User: Here are a target, a DinB-like domain-containing protein from Deinococcus, and a nanobody designed against it.

Target: MPHLLHFTPAPARTPEVGVLLSVLHEARARTLAHLAERPPDLDRQPAVGHSAGTLLYHVAAIELDWLYAEVRQEPFPDAVQEWFPHDVRDAAGHLSVVTGEPLERHLARLAWVRARLDDTFRDMTLPEFRRARRLEAYDVTPEWVLMHLSLHETHHAGQLALLP

Starting design: EVQLVESGGGLVQAGGFLRLSCELRGSSIIGQTMAWFRQAPGKEREFVAGMRSTPRYAEFVKGRFTISRDNAKSTVYLQMSSLKPEDTAIYFCARAFSLSVSRSISRYEYWGRGTQVTVSS

Folding the sequences together gives this model.
Amino acid sequence: MPHLLHFTPAPARTPEVGVLLSVLHEARARTLAHLAERPPDLDRQPAVGHSAGTLLYHVAAIELDWLYAEVRQEPFPDAVQEWFPHDVRDAAGHLSVVTGEPLERHLARLAWVRARLDDTFRDMTLPEFRRARRLEAYDVTPEWVLMHLSLHETHHAGQLALLP
Amino acid sequence: EVQLVESGGGLVQAGGFLRLSCELRGSSIIGQTMAWFRQAPGKEREFVAGMRSTPRYAEFVKGRFTISRDNAKSTVYLQMSSLKPEDTAIYFCARAFSLSVSRSISRYEYWGRGTQVTVSS
């Protein structure tokens, strides 16, 4: 008998939110499985690309940015300074290099942001989920943000998989 | 009530100095990305400088301006030196809901009313 491939939507007030949350949660589960199977040297800078520590910090930072800048449109809580001491990019526009942190710290940062994201979306109504947040350069819906964050993490998980 | 209040503008001779201040009232700047933009008459608002932890500058600054912050006073500063007539503009302070310093005005959601800087030749 072939194995059934399926998924269970994450718990949410709105079923459409639950579906996209489950996709995002699956992307994270794949990232975490890779890290457990092939623990990286977090600080090792490859000849091309970024270290694992830099990539993991970046995944968390982008999730935080989209959550607060686009979905919530609210100031960061003060705890963000402790979790995110580096900017997303340096003065030259490259990803900020992140070194000297153990894997446990990176995982805690990812989880801290994800908890705020899950809390924000859990009780969101369908009209809120599909209401465009208006920005100068574009309009964006929370629905689009969940899709984008899933693709973004999957992209960087591919970069992590290429590291030696 | 959250409010960004700029000060320190004025009239100055070319080659002169000014220090702009921007106080965030009613909230904290801790962990927040702060920036200065400017708008000359008839031109679009353009990025000047910004920082969260590491400063970032527009190309035209070329080392003449320095952004800094004092989290305890909820204040960000722009130290301007070697001022040129083309620096004449209204200077606006802004706060982003982002870890990134962006050149795009759309990434900034709180704006001050601005302070006028006039550099005479």
């Amino acid at each position: 008998m072939p194995h059934l491939l399926h998924f269970t939507p994450a718990p949410a007030r709105t079923p459409e939110v639950g579906v996209l949350l489950s996709v995002l949660h699956e992307a994270r589960a794949r990232t975490l499985a890779h890290l457990a199977e092939r623990p990286p040297d977090l600080d090792r800078q490859p000849a091309v690309g970024h270290s694992a520590g830099t990539l993991l910090y970046h995944v968390a930072a982008i999730e935080l940015d989209w959550l607060y800048a686009e979905v919530r449109q609210e100031p960061f809580p003060d705890a963000v300074q402790e979790w995110f001491p580096h900017d997303v990019r340096d003065a030259a526009g490259h990803l900020s290099v992140v070194t000297g942190e153990p894997l446990e710290r990176h995982l805690a940062r990812l989880a801290w942001v994800r908890a705020r994201l899950d809390d924000t979306f859990r009780d969101m109504t369908l009209p809120e989920f599909r209401r465009a947040r208006r920005l100068e350069a574009y309009d964006v819906t929370p629905e689009w943000v969940l899709m984008h964050l899933s693709l973004h993490e999957t992209h960087h998980a591919g970069q992590l998989a290429l590291l030696p | 009530e959250v409010q960004l209040v700029e000060s320190g503008g004025g009239l100055v001779q070319a080659g002169g100095f000014l220090r702009l201040s921007c106080e965030l009232r009613g909230s904290s700047i801790i962990g927040q990305t702060m920036a200065w933009f400017r708008q000359a008459p008839g031109k679009e608002r353009e990025f000047v400088a910004g920082m969260r932890s590491t400063p970032r500058y527009a190309e035209f600054v070329k080392g003449r301006f320095t952004i800094s912050r004092d989290n305890a006073k909820s204040t960000v500063y722009l130290q301007m030196s070697s001022l040129k007539p083309e620096d004449t503009a209204i200077y606006f302070c802004a706060r982003a809901f982002s870890l990134s310093v962006s050149r795009s005005i759309s990434r900034y959601e709180y704006w001050g009313r601005g302070t006028q800087v006039t550099v005479s030749s």

How does the nanobody sit?

Expert: All structures and binding outcomes here are computational estimates, and none has been measured. Numbering is sequential along each chain, with no antibody scheme.

In CDR3, L99 nestles in a hydrophobic pocket formed by the target's A61, L64, F76, F84 and V88, while S98 hydrogen-bonds to target D65. F97 lies against the target's A69 and Q73 to P75, R95 rests on P75, and R107 makes a salt bridge with target E70. CDR1 meets the target's F76 and Q81, and CDR2 follows its loop from F84 to D87.

User: Taking this as the working design, what does S53→G/L99→A do?

Expert: Predicted binding is greatly reduced, and no reliable pose emerges. Glycine lacks the hydroxyl that S53 offers to target P85 and D87, and alanine probably leaves the pocket mostly empty. Either swap could be responsible.

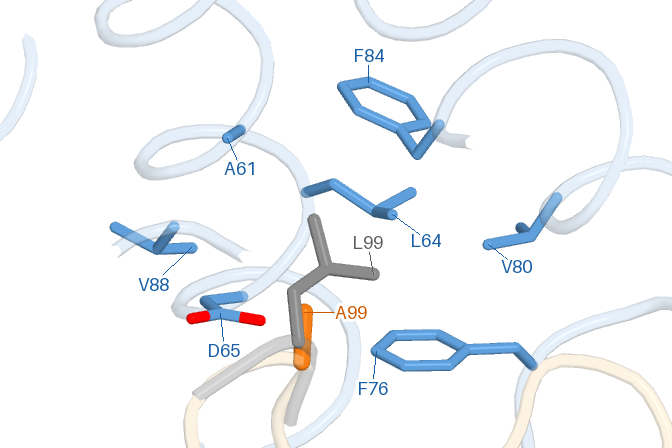
L99→A laid onto the earlier pose near target L64, F76 and F84, with the old side chain gray, the new one orange and target residues blue. These views use one predicted model apiece and draw its polar contacts as dashes; the text goes by what most predictions agree on, which may be fewer bonds.

User: And L99→I alone?

Expert: It is expected to be a weaker binder, and its placement is uncertain. Isoleucine is as large and greasy as leucine but branches next to the backbone, which may fit the pocket poorly or disturb the backbone hydrogen bond to target D65.

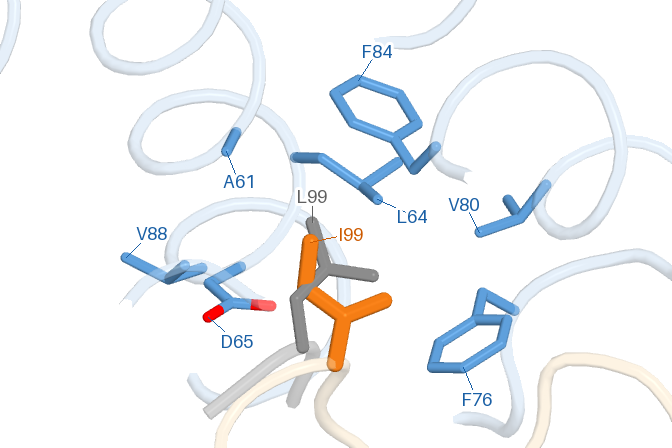
L99→I among target A61, L64, D65, F76 and F84.

User: What about F97→Y?

Expert: Predicted binding is essentially unchanged, so F97 stays. Tyrosine covers the same target residues, A69, Q73, E74 and P75, and its hydroxyl finds no partner.

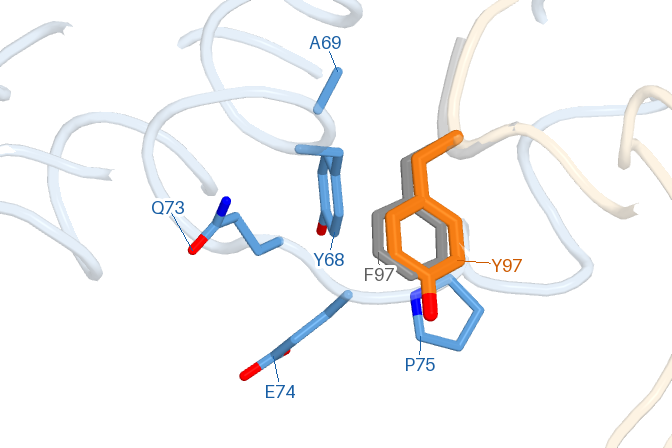
F97→Y beside target A69, Q73, E74 and P75.

User: What happens with F97→N?

Expert: It ranks about level and is not adopted. Asparagine trades the ring's broad contact for a touch on target E74 and a hydrogen bond to its backbone. Binder L99 gains a backbone bond with target V88, while binder Q32, R52 and S53 lose contacts with F76, F84 and P85, respectively. The ring seems dispensable.

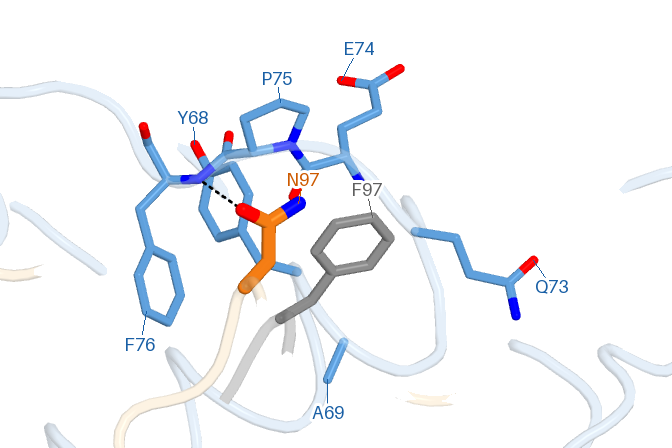
F97→N beside target Q73, E74 and P75.

User: How does S106→Y fare?

Expert: This swap is predicted to diminish binding. S106, in CDR3, only grazes target L135 and E136. There may be too little room for tyrosine, but without a dependable pose the cause is unclear.

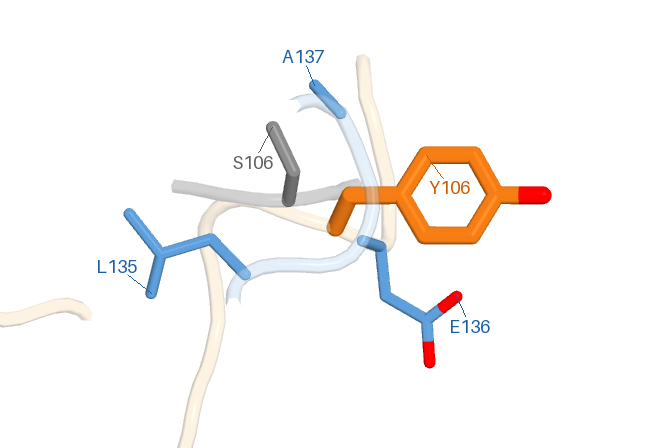
S106→Y near target L135, E136 and A137.

User: What about S98→T/L99→V?

Expert: The pair is predicted to bind far more weakly, with no settled placement. Both swaps put a branch beside the backbone where CDR3 bonds to target D65, and valine also reaches less far into the pocket. That echoes the isoleucine result, though this step cannot separate the swaps.

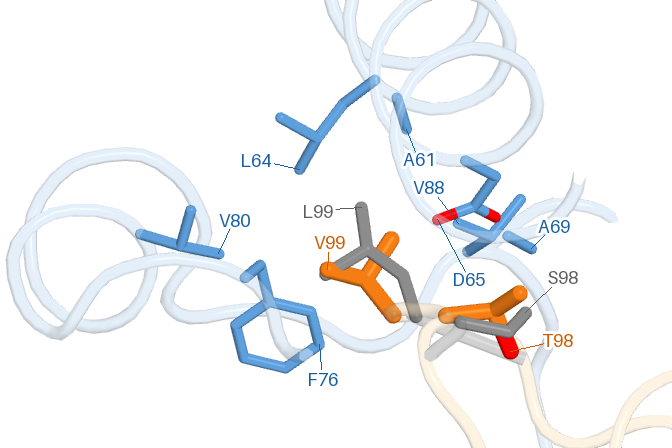
S98→T/L99→V near target L64, D65, A69 and F76.

User: And Q32→D, in CDR1?

Expert: Predicted binding is reduced, and the pose becomes doubtful. Q32 leans on target F76 and hydrogen-bonds to its backbone. Aspartate is shorter and cannot donate a side-chain hydrogen bond, so it plausibly loses that hold.

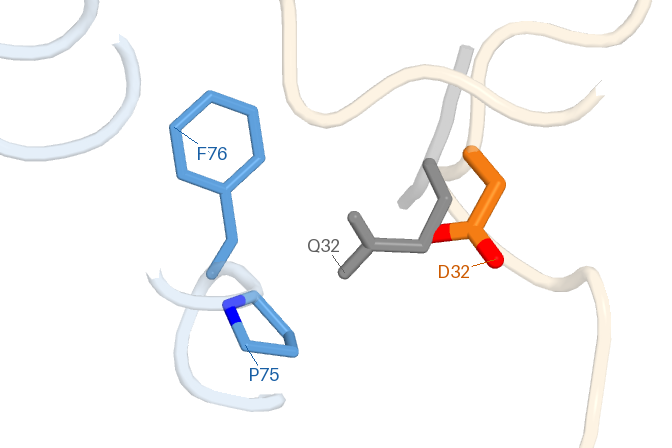
Q32→D beside target P75 and F76.

User: What does G31→L do?

Expert: It ranks much lower, with no trustworthy pose. G31 comes close enough to target Q81 to bond through its backbone. Leucine may crowd that approach or disfavor a loop shape that glycine allows.

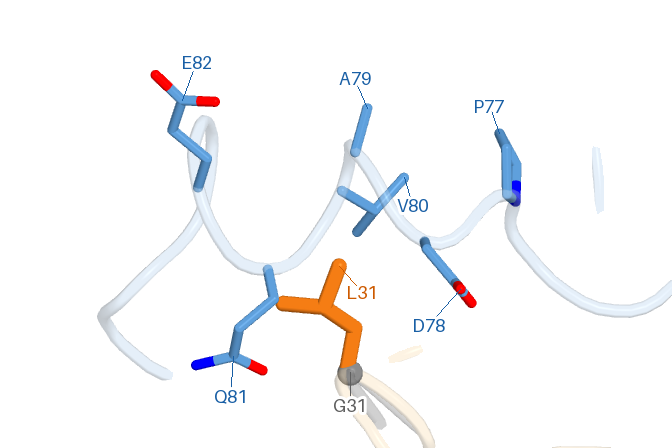
G31→L laid onto the earlier pose near target D78, V80 and Q81.

User: And R52→S, in CDR2?

Expert: Predicted binding is sharply reduced, and the nanobody cannot be placed reliably. R52 lies against target F84, bonds to the backbones of F84 and H86, and pairs with D87. Serine has neither the reach nor the charge, which likely explains the loss.

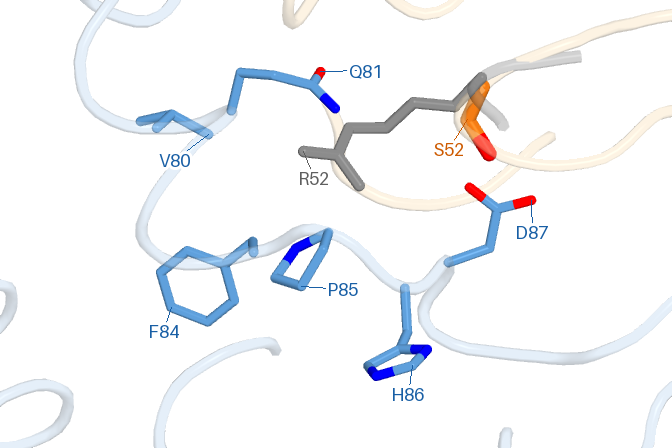
R52→S laid onto the earlier pose near target F84, H86 and D87.

User: How about S28→T/S98→N?

Expert: This is expected to be a much weaker binder, and its pose is unresolved. S28 merely brushes target D78, whereas S98 hydrogen-bonds to D65. Disturbing that bond is a plausible cause, but neither swap is tested alone.

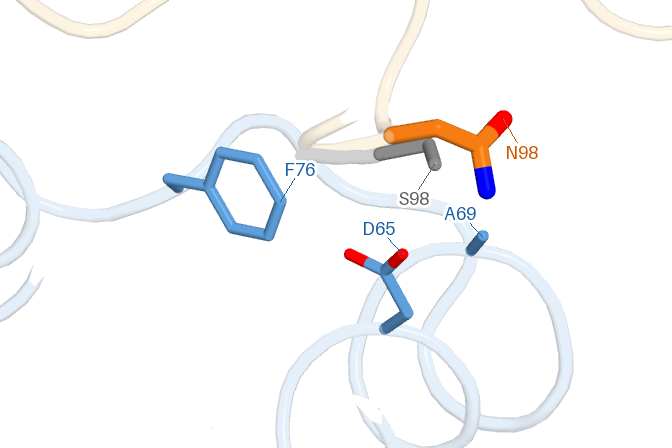
S98→N near target D65, A69 and F76.

User: What comes of T54→Q/R107→F?

Expert: The variant ranks lower and has no convincing pose. Phenylalanine cannot keep R107's salt bridge to target E70. T54 bonds to target D87 through its backbone, which glutamine could in principle preserve, but either swap may contribute.

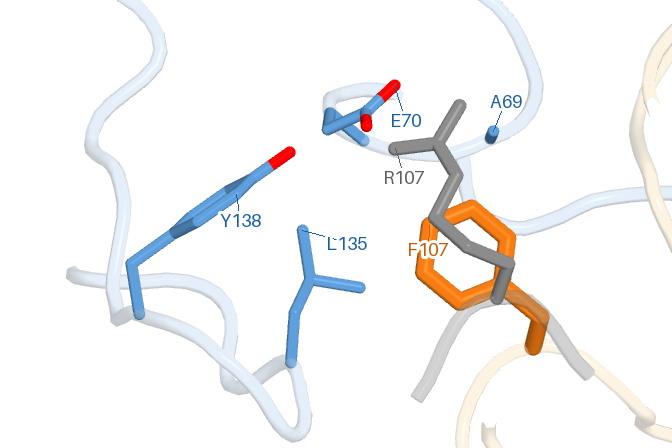
R107→F near target E70, L135 and Y138.

User: What about R95→E?

Expert: Predicted binding is improved, and this becomes the working design. Glutamate only skims target P75, where arginine rested. Binder Q32 now meets P75, while F97 loses its close contact with target A69. Removing the long arginine may let the loops settle differently, but the contacts do not clearly explain the gain.

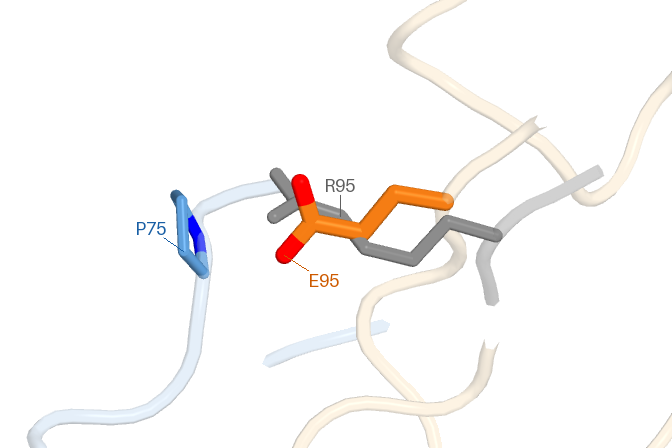
R95→E beside target P75.

User: From there, what does S53→V do?

Expert: It is predicted to boost binding greatly and is carried forward. Valine gives up serine's side-chain hydrogen bond to target D87, keeps the backbone one, and lies snugly along P85, H86 and D87. Binder R52 loses its salt bridge to D87, but R56 forms one and T54 adds a hydrogen bond there. Framework residue N71 also bonds to target Q81. A nonpolar side chain seems to seat CDR2 better while its neighbors satisfy the aspartate.

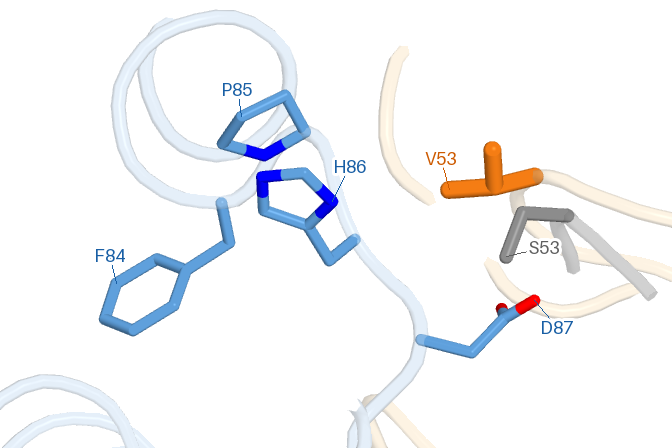
S53→V against target P85, H86 and D87.

User: And L99→F/E109→Q?

Expert: This variant is predicted to bind more tightly, so both swaps join the working design. Phenylalanine keeps leucine's pocket contacts and the backbone bond to target D65, and also reaches V80, although binder V53 loses touch with target P85. Residue 109 has no lasting target contact before or after. A fuller pocket is plausible, but removing a negative charge could also help against this acidic surface.

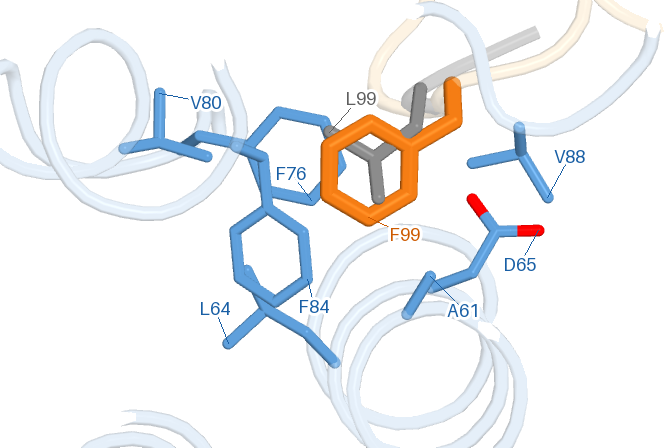
L99→F among target L64, D65, F76, V80 and F84.

User: What happens with R56→V?

Expert: Predicted binding stays about the same, and R56 is retained. Valine loses the salt bridge to target D87, the bond to R89's backbone and the contact with A91, and binder Q32 slips off target P75. The contacts do not explain why this costs so little, though exposed salt bridges often add little net stability.

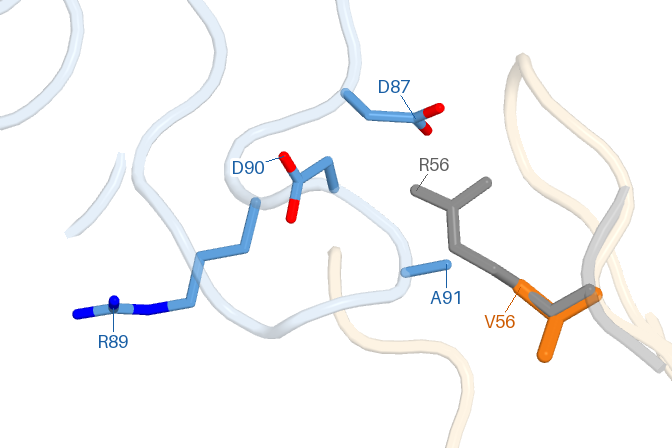
R56→V near target D87, R89 and A91.

User: How does F97→L compare?

Expert: It ranks about the same, leaving the working design as it is. Leucine still covers target Q73 to P75, and touches A69 where F97 now makes a backbone hydrogen bond. Again, an aromatic ring appears unnecessary.

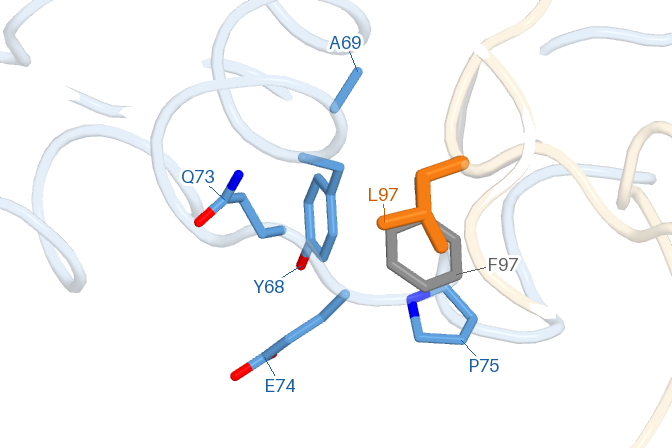
F97→L beside target A69, Q73, E74 and P75.

User: And F97→R?

Expert: Predicted binding is reduced, so F97 stays. Arginine keeps contact with target Q73 and E74 but loses P75 and the backbone bond to A69, and forms no salt bridge with E74. Since even asparagine is tolerated in the starting design, the trouble may be arginine's length or charge more than polarity.

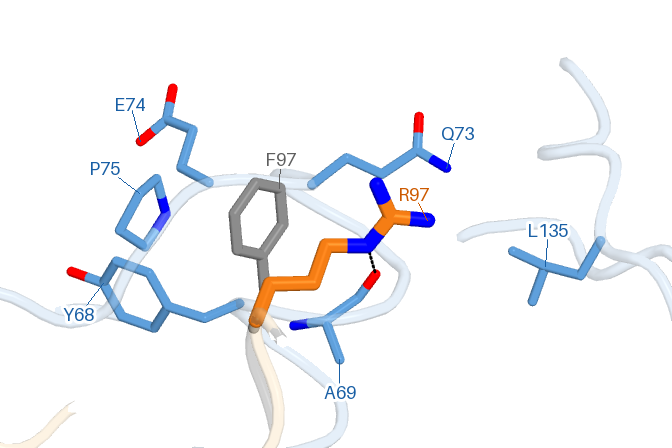
F97→R near target A69, Q73, E74 and P75.

User: Which design comes out best overall?

Expert: The one carrying S53→V/R95→E/L99→F/E109→Q. It is expected to be a far stronger binder than the start, and its interface is modelled with confidence.

Final design: EVQLVESGGGLVQAGGFLRLSCELRGSSIIGQTMAWFRQAPGKEREFVAGMRVTPRYAEFVKGRFTISRDNAKSTVYLQMSSLKPEDTAIYFCAEAFSFSVSRSISRYQYWGRGTQVTVSS

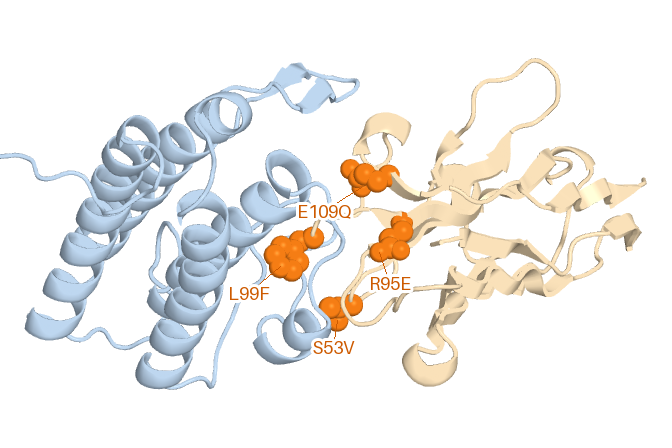
The whole final complex, with the target pale blue, the binder pale orange and side chains that differ from the start as orange spheres.

User: So what does this target want from a binder?

Expert: The predictions favor a large hydrophobic side chain at binder position 99, filling the pocket around target L64, F76 and F84. Leucine or phenylalanine suits it, while every variant with a smaller or beta-branched residue there ranks lower. Beside it, they favor keeping S98 bonded to target D65, though its role is never isolated.

Along the target's F84 to D87 loop, they favor arginine at binder position 52 for backbone hydrogen bonds and a compact nonpolar valine at 53. In CDR1, they favor glycine at 31 against target Q81 and glutamine at 32 against F76. Glutamate is preferred to arginine at 95, and R107's pairing with target E70 looks worth keeping, on less direct evidence.

There is more freedom at 56, which accepts valine, and at 97, which accepts tyrosine, asparagine or leucine. The predictions argue against bulk at 31 or 106, aspartate at 32, a short side chain at 52 and arginine at 97.